The target was a DUF4259 domain-containing protein from unclassified Bacteroidota.

Target sequence: MTNSTFSNFESETTATFTEDLIVNGYGLIAIALETIIDDAENADIISCEEALLSSEIIAAATGNPAHDFPGDLLEWMHTHIPQGSAEHANLLEMREKAADAIDNIVTNSELRELWEDTNSFSEWFDAQVALQKRILE

Starting nanobody, numbered sequentially along its chain: QVQLQESGGGLVQPGGSLRLSCAASGDISSIRAMGWYRQSPGKQRELVATITRGGTTFHVYSVKGRFTISRENAKNAWYLQMNSLKPEDTGVYYCHAVLRGYIQSWGQGTQVTVSS

Predicted structure:
Amino acid sequence: MTNSTFSNFESETTATFTEDLIVNGYGLIAIALETIIDDAENADIISCEEALLSSEIIAAATGNPAHDFPGDLLEWMHTHIPQGSAEHANLLEMREKAADAIDNIVTNSELRELWEDTNSFSEWFDAQVALQKRILE
Amino acid sequence: QVQLQESGGGLVQPGGSLRLSCAASGDISSIRAMGWYRQSPGKQRELVATITRGGTTFHVYSVKGRFTISRENAKNAWYLQMNSLKPEDTGVYYCHAVLRGYIQSWGQGTQVTVSS
Repeated sequence: MTNSTFSNFESETTATFTEDLIVNGYGLIAIALETIIDDAENADIISCEEALLSSEIIAAATGNPAHDFPGDLLEWMHTHIPQGSAEHANLLEMREKAADAIDNIVTNSELRELWEDTNSFSEWFDAQVALQKRILE
Repeated sequence: QVQLQESGGGLVQPGGSLRLSCAASGDISSIRAMGWYRQSPGKQRELVATITRGGTTFHVYSVKGRFTISRENAKNAWYLQMNSLKPEDTGVYYCHAVLRGYIQSWGQGTQVTVSS
């Protein structure tokens, strides 16, 4: 039984992006996804990681958080994106963009190229497919 | 650093239109994205719309179909076209820039008042 579980939250980008959400607000989630929609092929690795982290937050907003979703990010969401708020509804409106960003990242991106050169490519790829399903279900 | 200056606010009747402008100066090449936010009396500042350097946009649900964010590259200017204005759109509207390195810049705000 394989038990090597990839997590989008293990990159150093997680801490930096969380700090940025505190400072700039949840509009950064829209910006992260839009950046990939503009041009995933030429986006740097950090931009791709920000879009995947943004997608994880949207999955959590739909009620489907990753089991390893960081507690400090959950607290930020409870404070700034509470259920029933306009902010929460606006995150749900981003679900289609998040799914598109994931498709673009897994199809053709610098982040995909990075993972293709590792023995963990299949785990990374499957994690992103599962993430997309969690956003859309 | 980037400096932002909003203009175009004012008093308008329900159903009317306004166009807000945001002019940017300074290190323009460092801008990753721009946004419009608004703040009603007694409430926290809320997102209205975003646009990236590449032109992809997002509009919050309460303004979708009525407001349009846009940019004019030649003028280093960003706009918010506001149509079908409602009293609940009343507030101070802020231009917001997100820069590389996650530095942000805010304008000083322009008042929009929608009242009979």

All structures and binding changes described here were computed predictions, not laboratory observations.

The Gly54→Tyr + Phe58→Tyr + Tyr102→Phe variant was predicted to associate far less readily than the starting design, which remained the incumbent. Originally, the Gly54 backbone had hydrogen-bonded to target Asp38, Phe58 had rested against target Ala30, Asn90 and Met94, and Tyr102 had hydrogen-bonded to target Glu50. The variant could not be placed reliably, so its contacts offered no explanation.

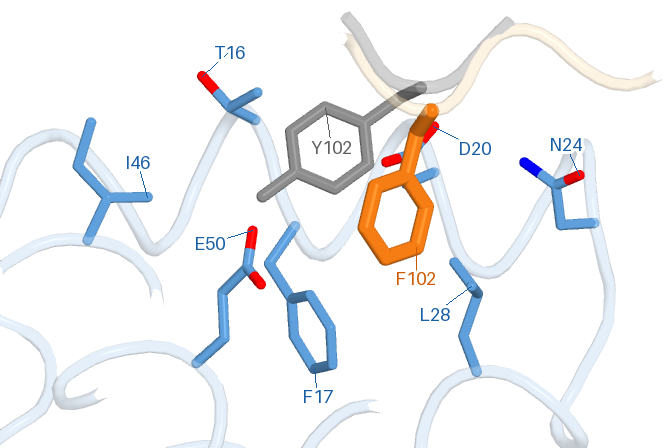
Tyr102→Phe laid onto the earlier design's pose near target Thr16, Asp20 and Glu50, with the old side chain gray, the new one orange and target residues blue. Dashes in these pictures mark polar contacts in a single prediction; the text goes by what most predictions agree on, which may be fewer bonds.

Upon Thr50→Asn + Gly55→Ile + Tyr102→Phe, the modelled complex formed less readily. Asn50 hydrogen-bonded to the backbone of target Gly27, whereas threonine had bonded to target Glu34. Phe102 lay against target Phe17, Leu28 and Glu50 but, lacking a hydroxyl, lost the hydrogen bond to that glutamate. Ile55, like glycine, only grazed target Asp38. Losing bonds to acidic side chains may have caused the decline.

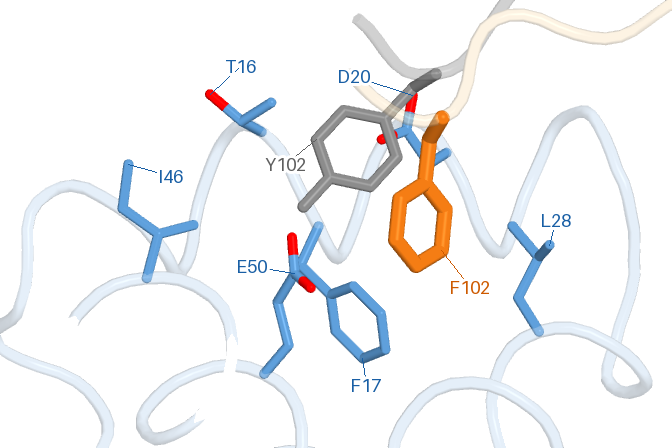
Tyr102→Phe among target Phe17, Leu28 and Glu50.

Thr56→Trp + Tyr102→Arg greatly weakened the predicted interaction. Thr56, in CDR2, had fitted against target Glu34 and Ile37 while bonding to target Asp38 through both backbone and side chain. Tryptophan was probably a poor substitute for this small hydroxyl-bearing residue, but no dependable pose emerged, and the CDR3 arginine could also have been responsible.

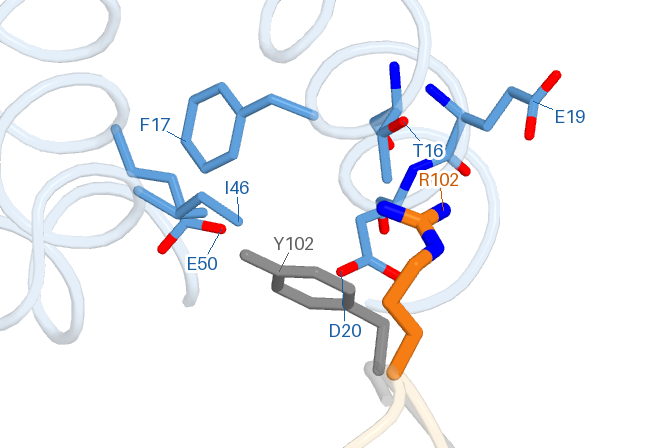
Tyr102→Arg laid onto the earlier design's pose near target Glu19, Asp20 and Glu50.

Thr57→Pro + Tyr102→His was highly favorable for predicted binding, and the variant became the incumbent. Pro57 kept the backbone hydrogen bond to target Lys97, and its ring may have stiffened CDR2 in a useful shape. His102 gave up tyrosine's contacts with target Thr16 and Glu50 but stayed against target Asp20, now hydrogen-bonding to it, as an imidazole can to a carboxylate. Neither mutation could be credited alone.

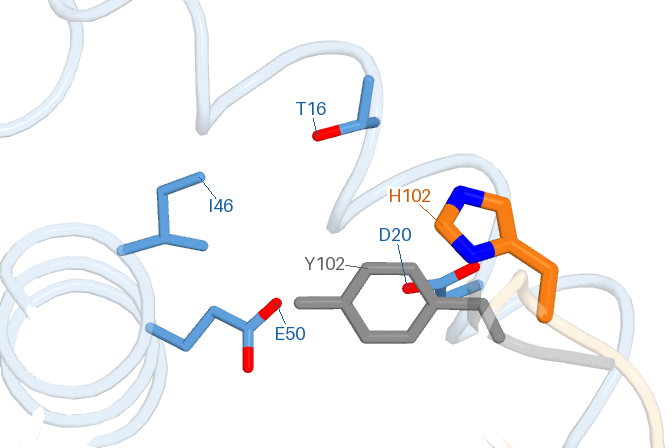
Tyr102→His near target Thr16, Asp20 and Glu50.

The Gly54→Glu + Thr56→Glu variant was expected to associate far less readily than the incumbent. Both original CDR2 residues had hydrogen-bonded to target Asp38, with target Glu34 close by. No trustworthy arrangement was found for the variant, but repulsion between the added carboxylates and this acidic patch was a likely cause.

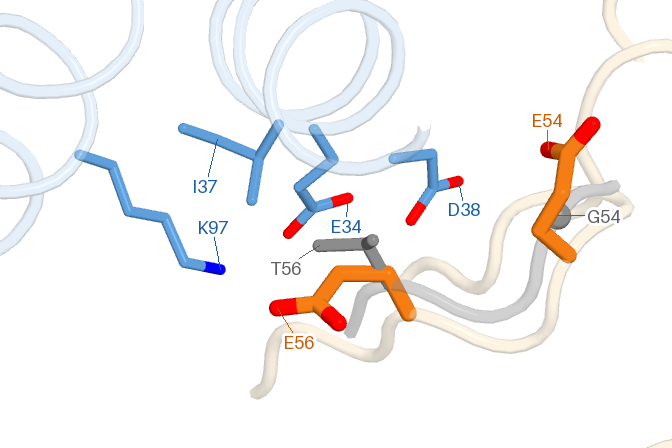
Gly54→Glu + Thr56→Glu beside target Glu34, Ile37 and Asp38.

With Arg32→Ile + Thr52→Ser, the computed complex formed more readily, and both mutations were carried forward. Ser52 retained threonine's packing against target Glu34 and its hydrogen bond to target Asp38, adding a backbone hydrogen bond to the glutamate. In CDR1, Ile32 surrendered a salt bridge with target Glu50 and merely brushed target Ile31. Elsewhere, binder His102 settled against target Phe17 and Leu28, and binder Gln104 bonded to target Asn24. Together these gains apparently outweighed the lost salt bridge.

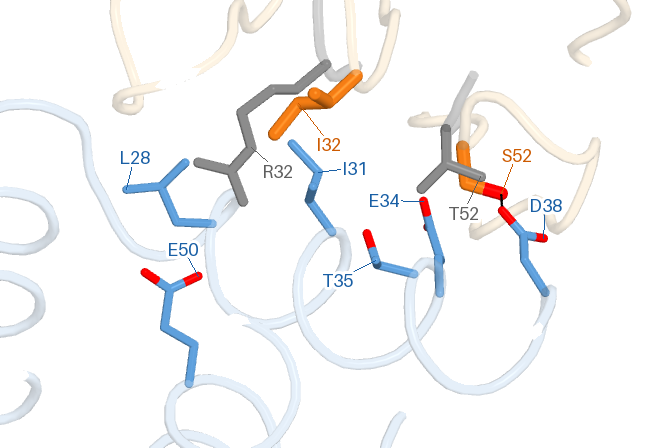
Arg32→Ile + Thr52→Ser with target Ile31, Glu34, Asp38 and Glu50.

Ser52→Thr + Gly54→Ala sharply weakened the modelled interaction and left no credible pose. In the incumbent, both positions had bonded to target Asp38. Because Thr52 had been accommodated in earlier designs, suspicion fell on Ala54: even a methyl group might crowd the loop or disfavor a backbone conformation open to glycine.

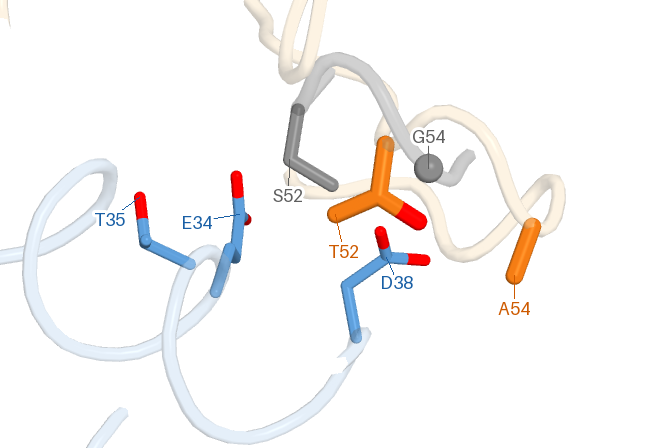
Ser52→Thr + Gly54→Ala facing target Glu34, Thr35 and Asp38.

Ala33→Gly + Gly55→Lys + Gln104→Pro was predicted to favor binding, and this variant took over as incumbent. Lys55 made a backbone hydrogen bond to target Asp38, which glycine had scarcely reached, and its positive charge may have suited the acidic surroundings. Pro104 lost glutamine's hydrogen bond to target Asn24 but packed against both that residue and target Val23. Gly33 largely withdrew from target Ile31.

Binder Tyr37 and His96 also gained hydrogen bonds to target Asn24, and binder Thr50 met target Gly27, while contacts with target Glu93 and Phe17 disappeared. With changes so widely spread, the benefit could not be assigned to one mutation.

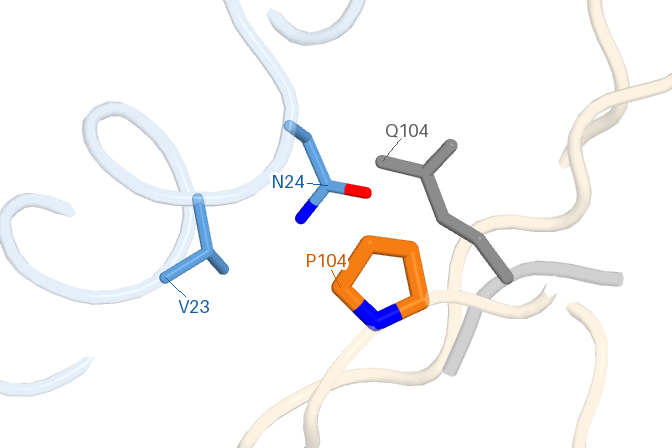
Gln104→Pro next to target Val23 and Asn24.

The Gly33→Asp + Phe58→Trp variant was computed to associate much less readily than the incumbent. Gly33 had sat at the edge of hydrophobic target Ile31, an unpromising neighbor for a charge, and the space Phe58 occupied among target Ala30, Asn90 and Met94 may have been too small for an indole. Without a reliable structure, both explanations remained conjecture.

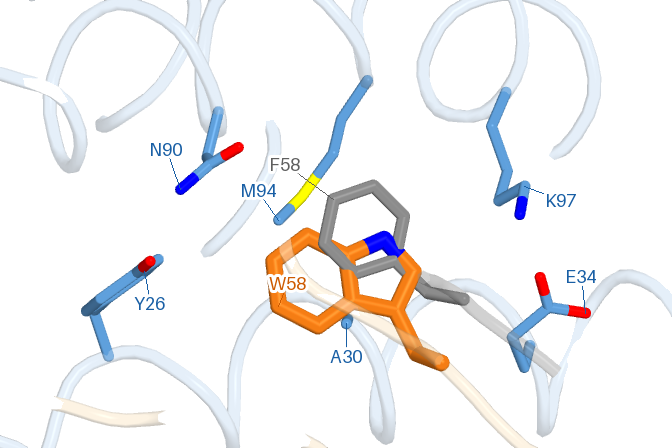
Phe58→Trp among target Ala30, Asn90 and Met94.

Upon Ser52→Arg + Val98→Ile, the predicted complex formed far less readily, and its geometry was uncertain. Ser52 had bonded to target Glu34 and Asp38, while Val98 in CDR3 had leaned on target Asn24 and Ile31. Although arginine complemented the acids in charge, both mutations added bulk, and crowding may have overridden any attraction.

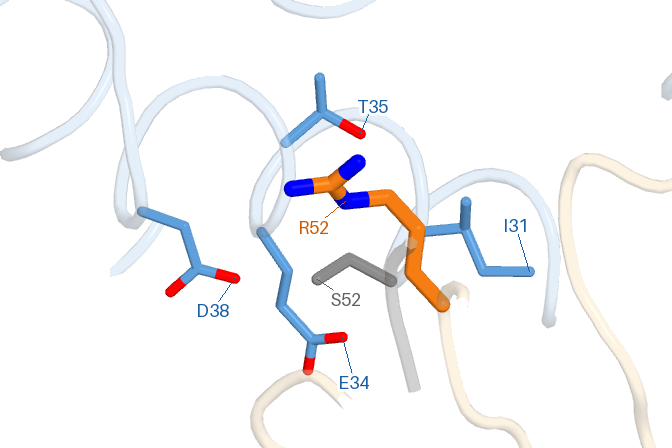
Ser52→Arg near target Ile31, Glu34 and Asp38.

The effect of Phe58→Leu + Val98→Ala was a much weaker computed interaction. Leu58 packed only against target Glu34, abandoning target Ala30, Asn90 and Met94. Ala98 still met target Asn24 but no longer reached target Ile31. Binder Gly54 and Pro57 also lost their backbone hydrogen bonds, although binder Ile103 picked up target Val23. The smaller side chains presumably left the interface underfilled, despite remaining hydrophobic.

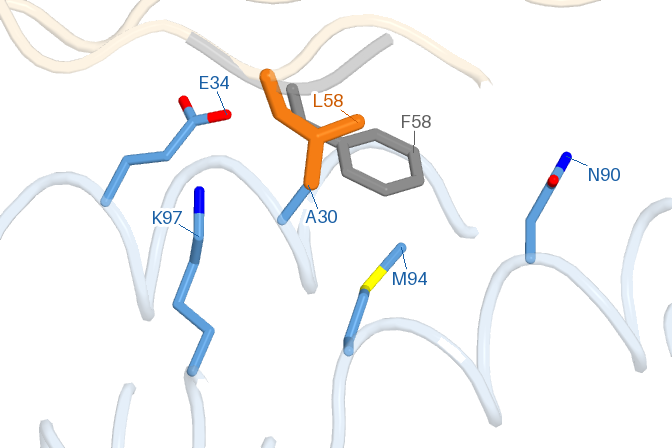
Phe58→Leu with target Ala30, Glu34, Asn90 and Met94.

Ile32→Lys + Met34→Glu + Pro57→Thr was unfavorable for modelled binding. Lys32, as peripheral as isoleucine, approached target Glu50 without forming a salt bridge. Binder Glu34 lost methionine's faint contact with target Ile31, and Thr57 preserved the backbone bond to target Lys97. The clearer losses lay in CDR3, where Arg100 released target Ile46 and Glu50 and Gly101 released target Asp20, suggesting an indirect disturbance of that loop.

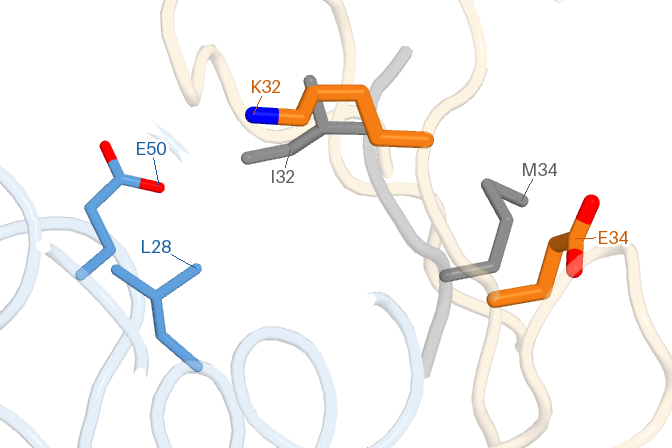
Ile32→Lys + Met34→Glu with target Leu28 and Glu50.

The Ile32→Val + Phe58→Arg + Val98→Leu variant was predicted to associate far less readily than the incumbent. Ile32 had made only glancing contacts, so the likelier causes were a charge replacing the ring beside target Ala30 and Met94, or a longer side chain against target Asn24 and Ile31. The variant's placement was too uncertain to distinguish them.

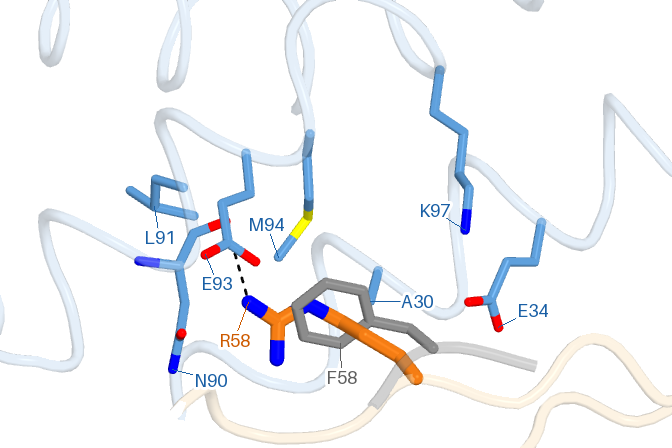
Phe58→Arg near target Ala30, Glu93, Met94 and Lys97.

After Gly33→Trp + Ser52→Asn + Arg100→Tyr, the modelled complex formed much less readily. Trp33 spread over target Gly27, Leu28 and Ile31, but Asn52, though still bonded to target Asp38, lost serine's hold on target Glu34. Tyr100 found no lasting partner, whereas arginine had engaged target Ile46, Ser47 and Glu50. Binder Thr50, Gly54 and Thr56 also lost hydrogen bonds. The added packing, and new bonds from binder His102, apparently could not repay these polar losses.

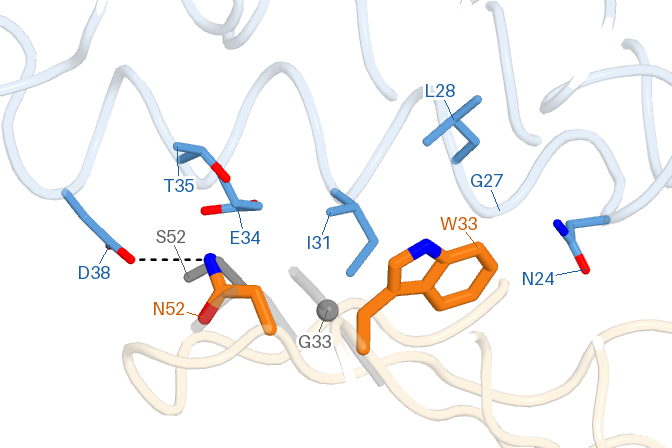
Gly33→Trp + Ser52→Asn along target Gly27, Leu28, Ile31, Glu34 and Asp38.

Ile32→Asp + Met34→Arg + Thr50→Trp severely weakened the predicted interaction, yielding no convincing pose. The original CDR1 residues had only skimmed the target, but Thr50 had nestled against target Gly27 and Ile31 while bonding to target Glu34. Tryptophan may not have fitted there, though the new charges near a hydrophobic surface could also have contributed.

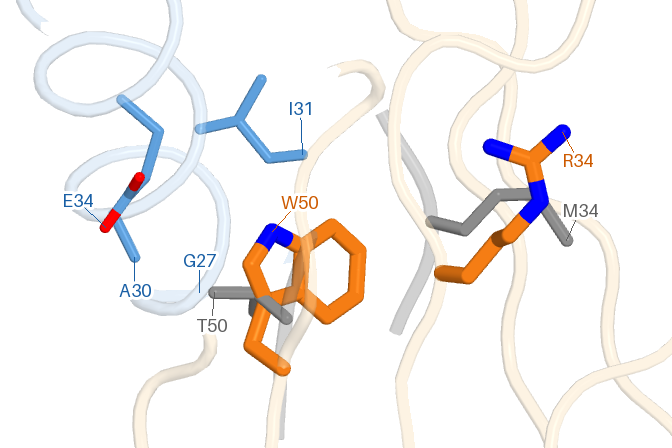
Met34→Arg + Thr50→Trp opposite target Gly27, Ile31 and Glu34.

Thr50→Val + Arg100→Asn was strongly unfavorable for computed binding. Valine, close to threonine in shape, still touched target Ile31 but lost target Gly27 and had no hydroxyl for target Glu34. The shorter, neutral Asn100 kept none of arginine's contacts, including the salt bridge with target Glu50. Binder Ser52, Thr56 and Pro57 lost hydrogen bonds too, suggesting that one or both replaced residues had helped seat CDR2.

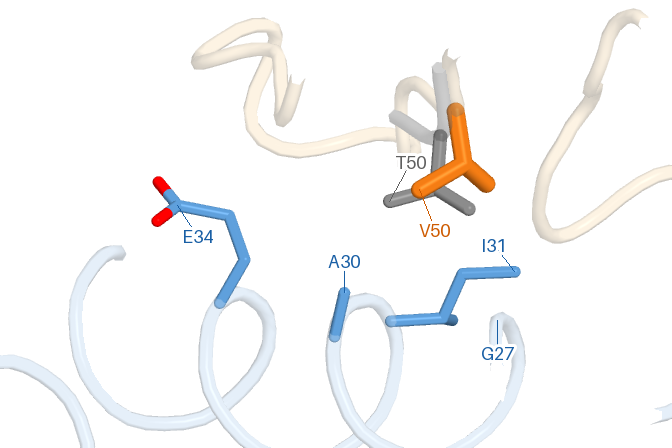
Thr50→Val beside target Gly27, Ala30, Ile31 and Glu34.

The best design overall therefore carried Arg32→Ile + Ala33→Gly + Thr52→Ser + Gly55→Lys + Thr57→Pro + Tyr102→His + Gln104→Pro. Its interface was modelled with confidence, and its predicted binding was far better than that of the starting nanobody.

Final sequence: QVQLQESGGGLVQPGGSLRLSCAASGDISSIIGMGWYRQSPGKQRELVATISRGKTPFHVYSVKGRFTISRENAKNAWYLQMNSLKPEDTGVYYCHAVLRGHIPSWGQGTQVTVSS

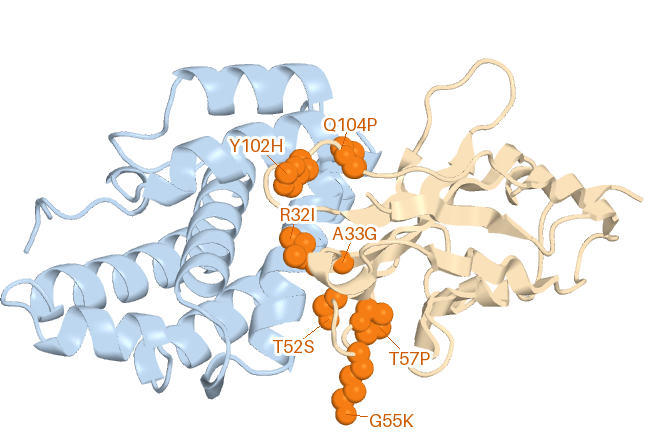
The whole final complex, with the target pale blue, the binder pale orange and side chains that differ from the start as orange spheres.

The predictions favored a binder that met target Glu34 and Asp38 with small, hydrogen-bonding CDR2 residues: hydroxyl side chains at Thr50, Ser52 and Thr56, and glycine at position 54. They also favored closely sized hydrophobic groups, with binder Phe58 against target Ala30, Asn90 and Met94, and binder Val98 against target Asn24 and Ile31. A long cation, binder Arg100, paired with target Glu50. Binder Tyr37 and His96 bonded to target Asn24, while framework Leu47, Val60 and Tyr61 extended the contact surface. Pro57, Pro104, Lys55 and His102 in the binder all accompanied gains, although His102 was not among the final design's main contacts.

The predictions disfavored acidic or bulky residues at binder positions 54 and 56, enlargement at 52, loss of the hydroxyl at 50 or the charge at 100, and every replacement tried for Phe58 or Val98. Because mutations always came in groups, these preferences were inferences from recurring patterns. Taken together, they favored preserving the compact polar network along the target's acidic helix, and the snug packing beside it, over adding bulk.